Substitutions in a minibinder against bacterial acylphosphatase

A tyrosine projected from a helix in the middle of the binding site on this bacterial acylphosphatase, and the strands of a 63-residue minibinder gathered around its ring. All structures here were computed rather than measured, so every effect on binding should be read as a prediction.

Target sequence: MSGQKAFQAIVKGRVQGVNFRYYTKLKADELGIKGEVKNLPDGSVYVRAEADEEILKEFQTFISNGPKLARVDDISFTYYSDFKYDLSFKITY

Starting binder sequence: EKKTEYYTISVKMDKIEMSGKDEYPVMVVVKNNKTGIITDYDFGFKEKKKAEKVAKLLRKILL

Modelled complex:
Amino acid sequence: MSGQKAFQAIVKGRVQGVNFRYYTKLKADELGIKGEVKNLPDGSVYVRAEADEEILKEFQTFISNGPKLARVDDISFTYYSDFKYDLSFKITY
Amino acid sequence: EKKTEYYTISVKMDKIEMSGKDEYPVMVVVKNNKTGIITDYDFGFKEKKKAEKVAKLLRKILL
């Protein structure tokens, strides 16, 4: 686990009810990323991802584009050195 | 869509383009009318026609 990176993202815009979480999980599974994605009460989407830095950069670009039904107006990333996930990427509620 | 006092339910279909592998999610979207919180339930398919059939069934059952 040393050498892994972790980030949290807050995604704002028309991003709930538009397949954003499924879109995110699909790519995370393809890349082997661990973490979670969930809808927040204020209408934003929370993403936390843990993987090698180069993989995370690809993932960040992918989620910034968003699925066809979404409009991503703003996205902010915060990086961490603590790791929470050891199994998979999950849609949470 | 279906509206009750407590929830609004809709069924949506989309296409997600991936390098060489398209996905056709069908989504049940539930809005809590009191809080405004949206919960999605996604069902992924590799074939458009299967997604269309499931979306039609879900609309018949839920709406």

That tyrosine, Tyr22, met binder Ile16, Pro25 and Asp42. Beside it ran a target loop from Gln16 to Asn19, while binder Asp40 formed a salt bridge with target Arg21. Each trial was built on the template, meaning the best design up to that point, and compared with it.

Trial 1. Binder methionine 27 was changed to glutamate and aspartate 42 to asparagine. The methionine had lain against target Gly17, Val18 and Asn19, and the aspartate against Tyr22. The pair was predicted to be tolerated, with no clear gain, so the template stayed. Glu27 hydrogen-bonded to the target backbone at Val18 and Asn19, and Asn42 to Asn19. Hydrogen bonds from binder Asp14 and Ile38 disappeared, perhaps cancelling the benefit.

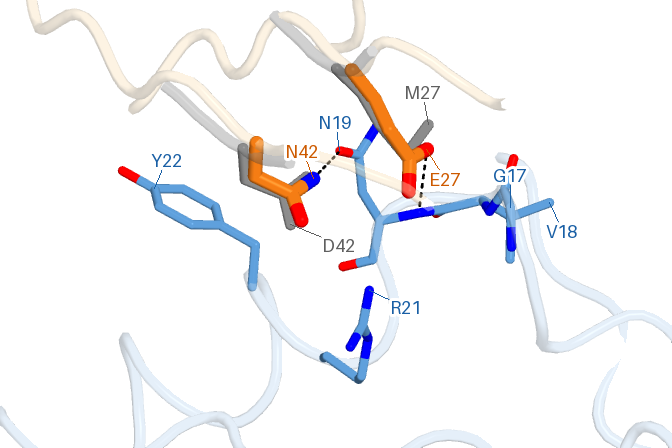
Methionine 27 to glutamate and aspartate 42 to asparagine (old side chains gray, new orange), with target Val18, Asn19 and Tyr22 in blue. In every panel, a dashed line is a polar contact in that particular model; a bond that most other predictions lack is treated as absent in the text.

Trial 2. Binder aspartate 14 went to leucine and aspartate 42 to tyrosine. Asp14 had hydrogen-bonded to target Asn19 and touched Leu69, while Asp42 rested on target Tyr22. The variant underperformed in silico. It could not be placed reliably on the target, and neither substitution could be blamed separately.

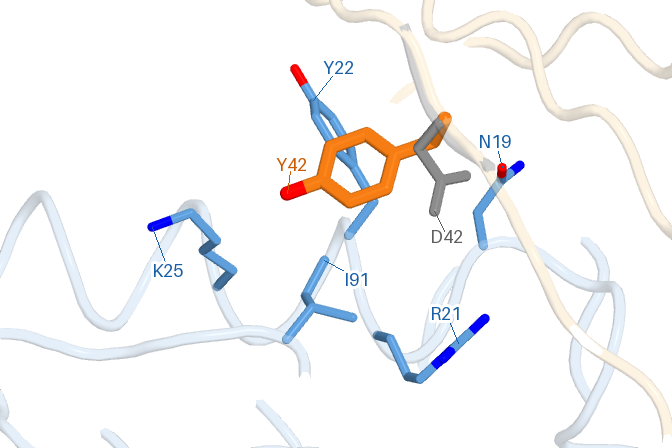
Aspartate 42 to tyrosine, overlaid on the earlier pose near target Asn19, Arg21 and Tyr22.

Trial 3. Aspartate 14, the binder loop residue contacting target Asn19 and Leu69, was changed to tyrosine. This was predicted to be damaging. No dependable binding arrangement emerged, possibly because the ring was too large for the space beside Asn19.

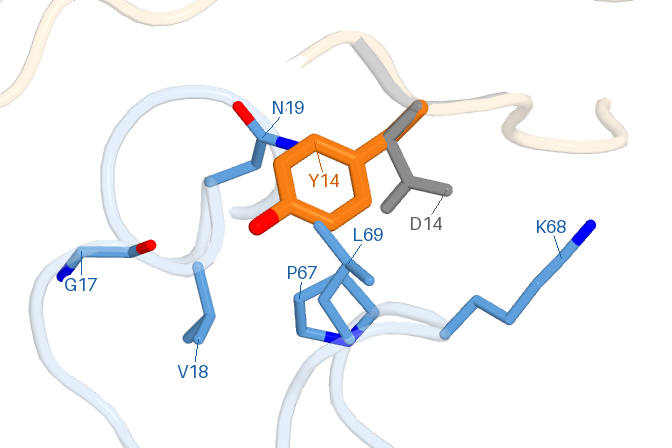
Aspartate 14 to tyrosine, overlaid on the earlier pose near target Asn19, Pro67 and Leu69.

Trial 4. Changing binder aspartate 14 to lysine reversed the charge next to target Asn19 and Leu69. Lysine also underperformed in silico, again leaving the binder's placement uncertain. Leucine, tyrosine and lysine differ widely in chemistry, but none is a short polar group, which may have been what this position needed.

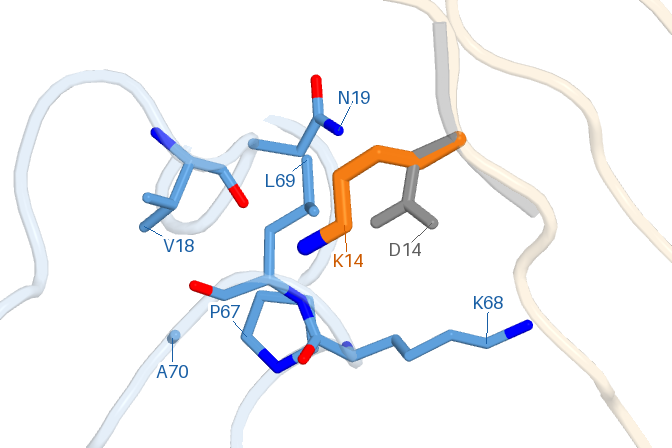
Aspartate 14 to lysine, overlaid on the earlier pose near target Asn19, Lys68 and Leu69.

Trial 5. Binder aspartate 14 went to serine, and glutamate 23, on the third strand, to phenylalanine. The aspartate had contacted target Asn19 and Leu69, and the glutamate Leu26. Together they outperformed the starting design in silico and were carried forward. Ser14 kept the hydrogen bond to target Asn19, while Phe23 covered target Tyr22 and Leu26. A ring plausibly suited that nonpolar patch better than a carboxylate, although the credit could not be divided.

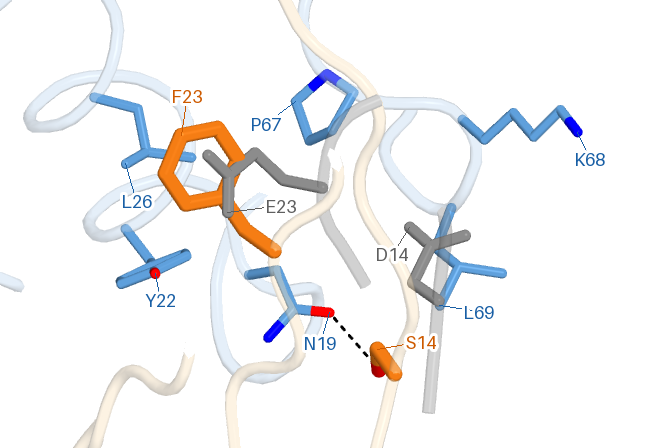
Aspartate 14 to serine and glutamate 23 to phenylalanine, with target Asn19, Tyr22 and Leu26.

Trial 6. Binder methionine 27, against target Gly17, was changed to glutamine, and binder tyrosine 41, against target Tyr93, to tryptophan. The combination performed about equally in silico and was not kept. Trp41 still leaned on target Tyr93, and Gln27 only grazed the target loop, so the larger ring and the amide apparently added little.

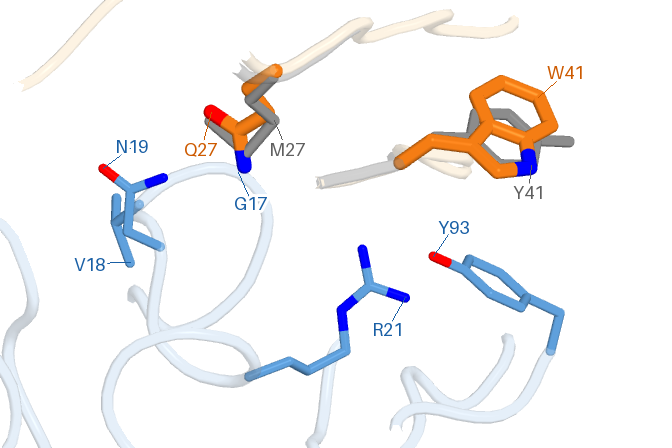
Methionine 27 to glutamine and tyrosine 41 to tryptophan, with target Gly17, Asn19 and Tyr93.

Trial 7. On the binder's fourth strand, tyrosine 41 went to glutamate, replacing the ring that had rested on target Tyr93. The substitution was predicted to be highly advantageous and entered the template. Glu41 retained that contact and added a hydrogen bond to Tyr93, a likely source of the gain, since carboxylates are good acceptors. Binder Asp40 also settled against target Gly17, although binder Asp42 lost a salt bridge to target Arg21.

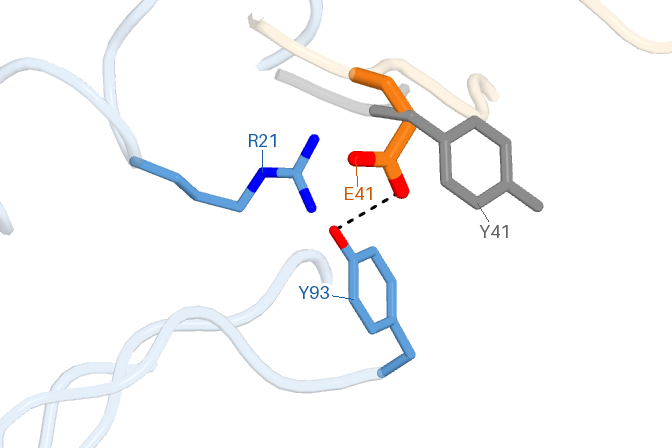
Tyrosine 41 to glutamate, with target Arg21 and Tyr93.

Trial 8. Binder valine 29, which lightly brushed target Gly17 from the third strand, was changed to serine. In silico, it underperformed the template. Ser29 made no consistent contact, and binder Met27 and Asp40 lost some packing against the target loop. Valine favors strands and may have been holding these residues in position.

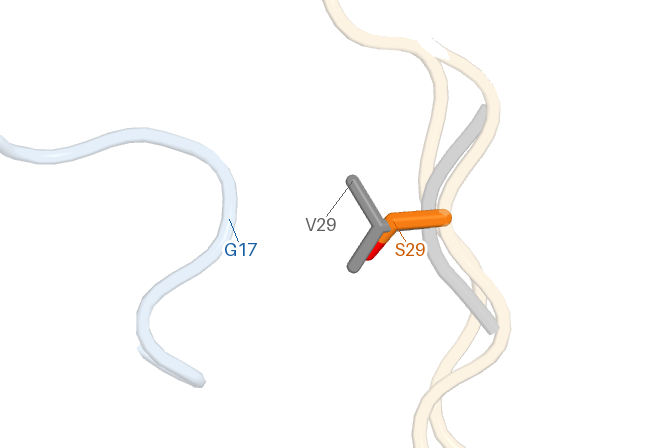
Valine 29 to serine, with target Gly17.

Trial 9. Binder phenylalanine 45, on the fourth strand and only marginally in contact with target Tyr22, went to isoleucine. The predicted damage was severe. Ile45 made the same marginal contact, so the interface did not explain the result. The ring may have supported the binder's own fold.

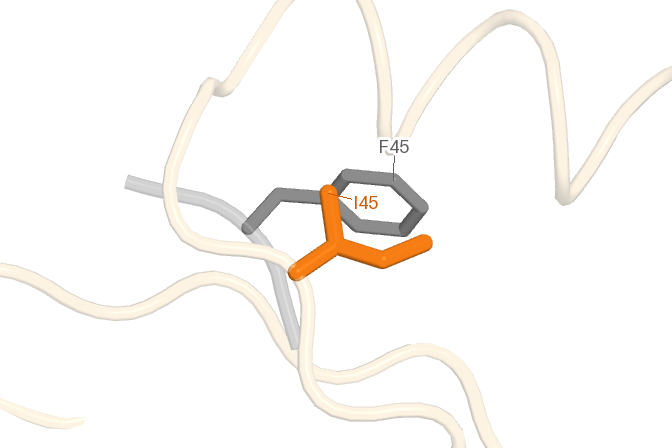
Phenylalanine 45 to isoleucine, with no target residue near enough to draw.

Trial 10. Binder phenylalanine 23 was changed to leucine and isoleucine 38 to methionine. The former had rested on target Leu26, and the latter had skimmed Gln16, Gly17 and Asn39. This variant underperformed badly in silico. Yet Leu23 still reached target Leu26, and Met38 lay against target Gln16 with a backbone hydrogen bond to Asn39. These contacts offered no explanation, though losing strand-favoring side chains might have mattered.

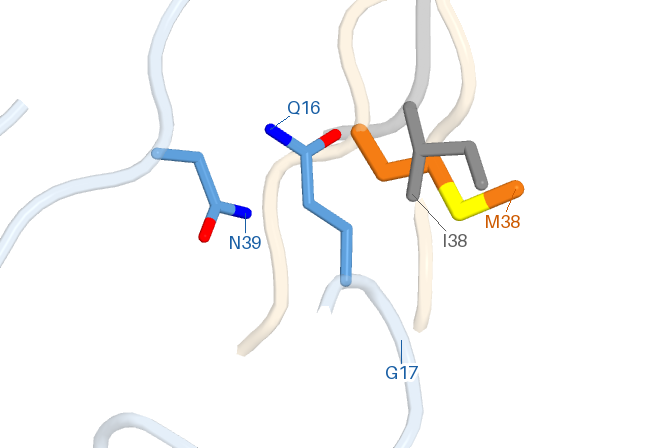
Isoleucine 38 to methionine, with target Gln16, Gly17 and Asn39.

Trial 11. Binder aspartate 42, by now hydrogen-bonded to target Asn19 as well as touching Tyr22, went to phenylalanine. This was predicted to be strongly damaging. The ring spread across target Arg21, Tyr22 and Ile91 but gave up the hydrogen bond, suggesting that broader packing could not replace that polar link.

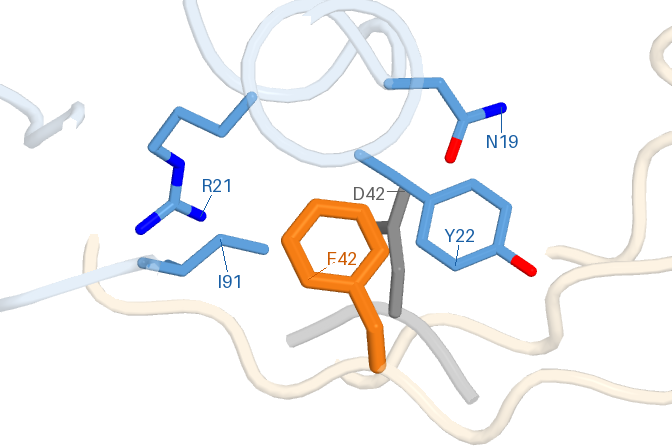
Aspartate 42 to phenylalanine, with target Asn19, Arg21, Tyr22 and Ile91.

Trial 12. Binder phenylalanine 23 was changed to arginine and methionine 27 to glycine. They had covered target Leu26 and the loop from Gly17 to Asn19, respectively. The template outperformed this pair by a wide margin in silico, and no trustworthy complex was obtained. Either a charge beside the leucine or a flexible glycine within the strand could have been responsible.

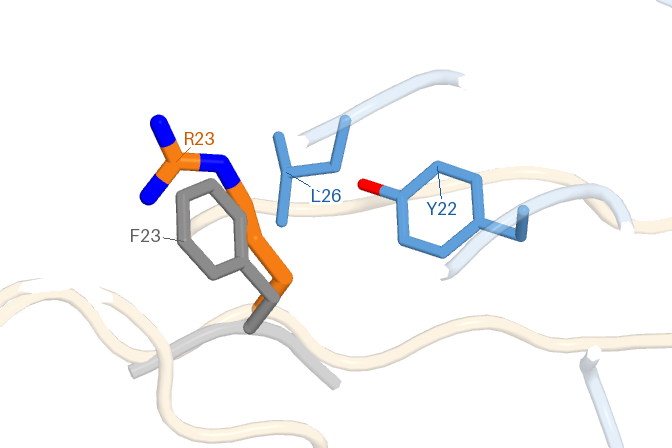
Phenylalanine 23 to arginine, with target Tyr22 and Leu26.

Trial 13. On the binder's second strand, methionine 18 went to isoleucine. It had reached target Tyr23, Leu26, Lys27 and Phe62. Isoleucine outperformed methionine in silico and joined the template. Its contacts narrowed to target Leu26 and Phe62, so the benefit may have come from a stiffer, branched side chain that suited both the strand and this hydrophobic patch.

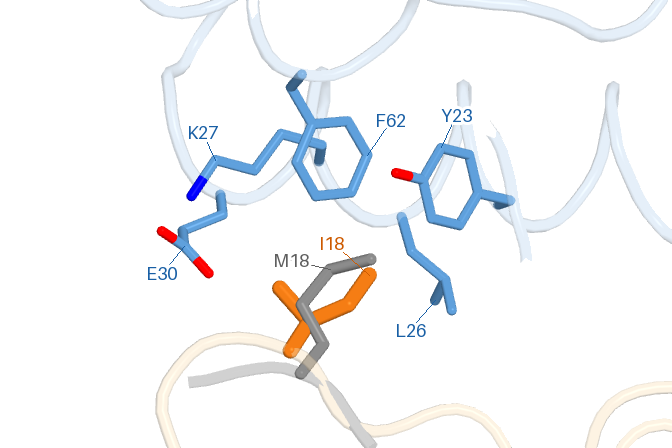
Methionine 18 to isoleucine, with target Tyr23, Leu26, Lys27 and Phe62.

Trial 14. Binder aspartate 42, the partner of target Asn19 and Tyr22, was changed to isoleucine. The variant underperformed sharply in silico. Ile42 touched target Tyr22 without bonding to Asn19, and binder Asp40 lost its hydrogen bond and packing with target Gly17. As with phenylalanine, a nonpolar side chain seemed to disturb the surrounding polar network.

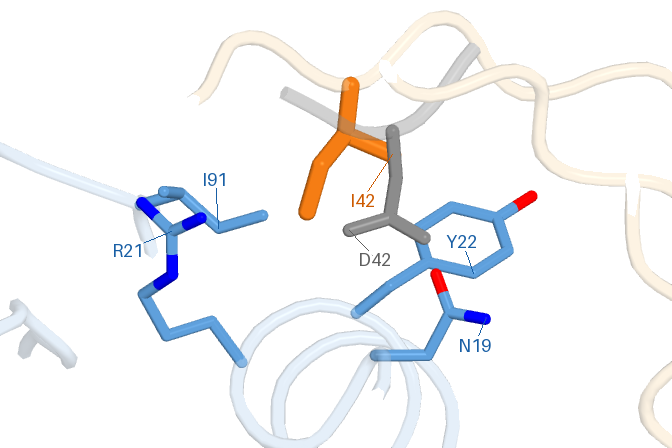
Aspartate 42 to isoleucine, with target Asn19, Arg21 and Tyr22.

Trial 15. Binder proline 25, which sat against target Tyr22 on the third strand of the binder, went to phenylalanine. The substitution was predicted to be very damaging, and the binder found no convincing position. There was probably too little room for a large ring so close to the target helix.

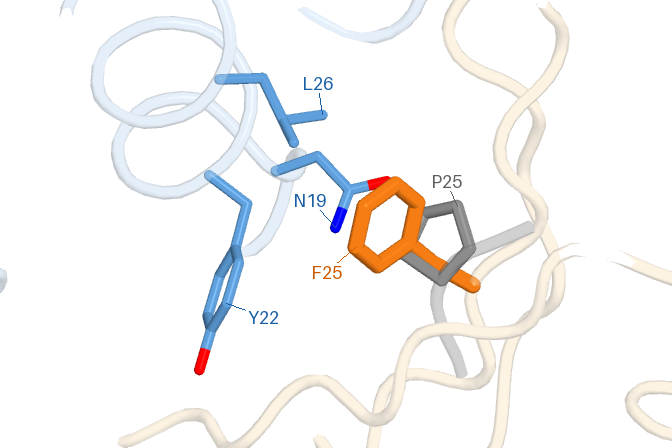
Proline 25 to phenylalanine, with target Asn19, Tyr22 and Leu26.

Trial 16. Binder methionine 27, lying across target Gly17, Val18 and Asn19, was changed to leucine. Predicted to be advantageous, this variant became the template. Leu27 contacted target Gly17 and Val18, perhaps fitting the loop with less flexibility to lose. Glutamate and glutamine had been tolerated in paired substitutions, so hydrophobicity did not appear essential here.

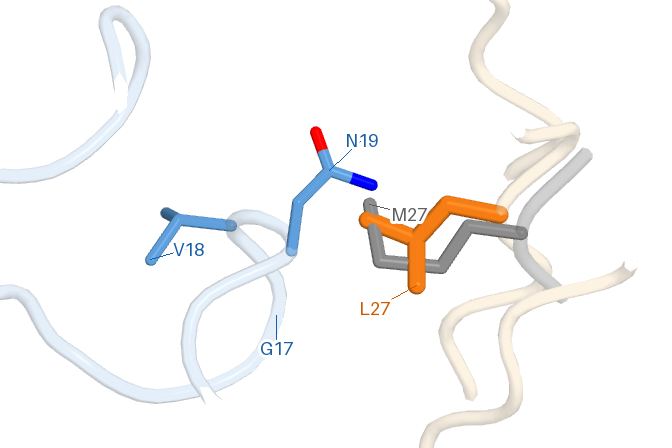
Methionine 27 to leucine, with target Gly17, Val18 and Asn19.

Trial 17. Binder aspartate 42 went to tyrosine and glycine 44 to tryptophan. The aspartate had engaged target Asn19 and Tyr22, while the glycine scarcely reached Tyr22. In silico, the pair underperformed heavily, with no reliable placement. Losing the aspartate fitted earlier results, but crowding by the tryptophan could also have contributed.

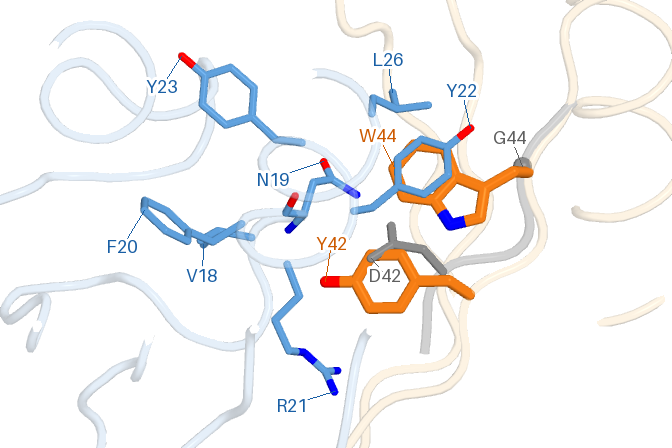
Aspartate 42 to tyrosine and glycine 44 to tryptophan, overlaid on the earlier pose near target Asn19, Arg21 and Tyr22.

The best design came from trial 16 and carried Ser14, Ile18, Phe23, Leu27 and Glu41. It far outperformed the starting binder in silico, and its interface was predicted with confidence.

Final binder sequence: EKKTEYYTISVKMSKIEISGKDFYPVLVVVKNNKTGIITDEDFGFKEKKKAEKVAKLLRKILL

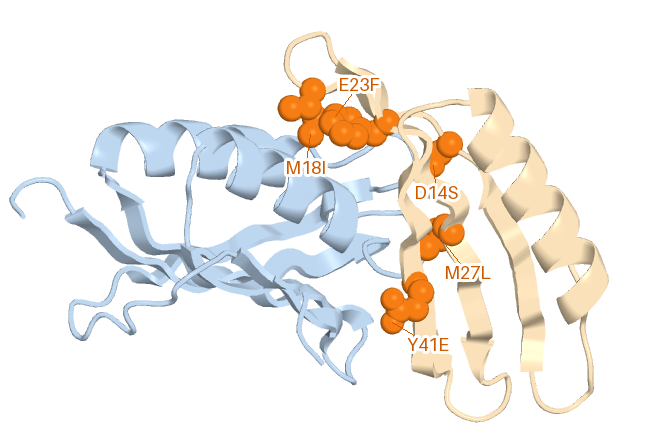
The final complex, with the target pale blue, the binder pale orange and side chains that differ from the start as orange spheres.

Along the target helix, the predictions favored nonpolar binder side chains: Ile16 and a compact Pro25 against target Tyr22, Ile18 against target Leu26 and Phe62, and Phe23 against target Leu26. At the target loop, they favored binder Leu27 and Val29 over Gly17, with a short polar residue at binder position 14 to hydrogen-bond to target Asn19.

On the binder's fourth strand, the predictions favored a run of acidic residues. Asp40, which was never varied, linked target Gly17, Arg21 and Asn39. Glu41 hydrogen-bonded to target Tyr93, and Asp42 to target Asn19, a role that asparagine also filled in a paired substitution.

The binder changes to avoid, by these predictions, were hydrophobic or aromatic residues at 42, long or bulky ones at 14, a large ring at 25, serine at 29 and isoleucine at 45. Residues with little target contact could still matter, and a close fit with preserved hydrogen bonds appeared more valuable than reaching additional target residues.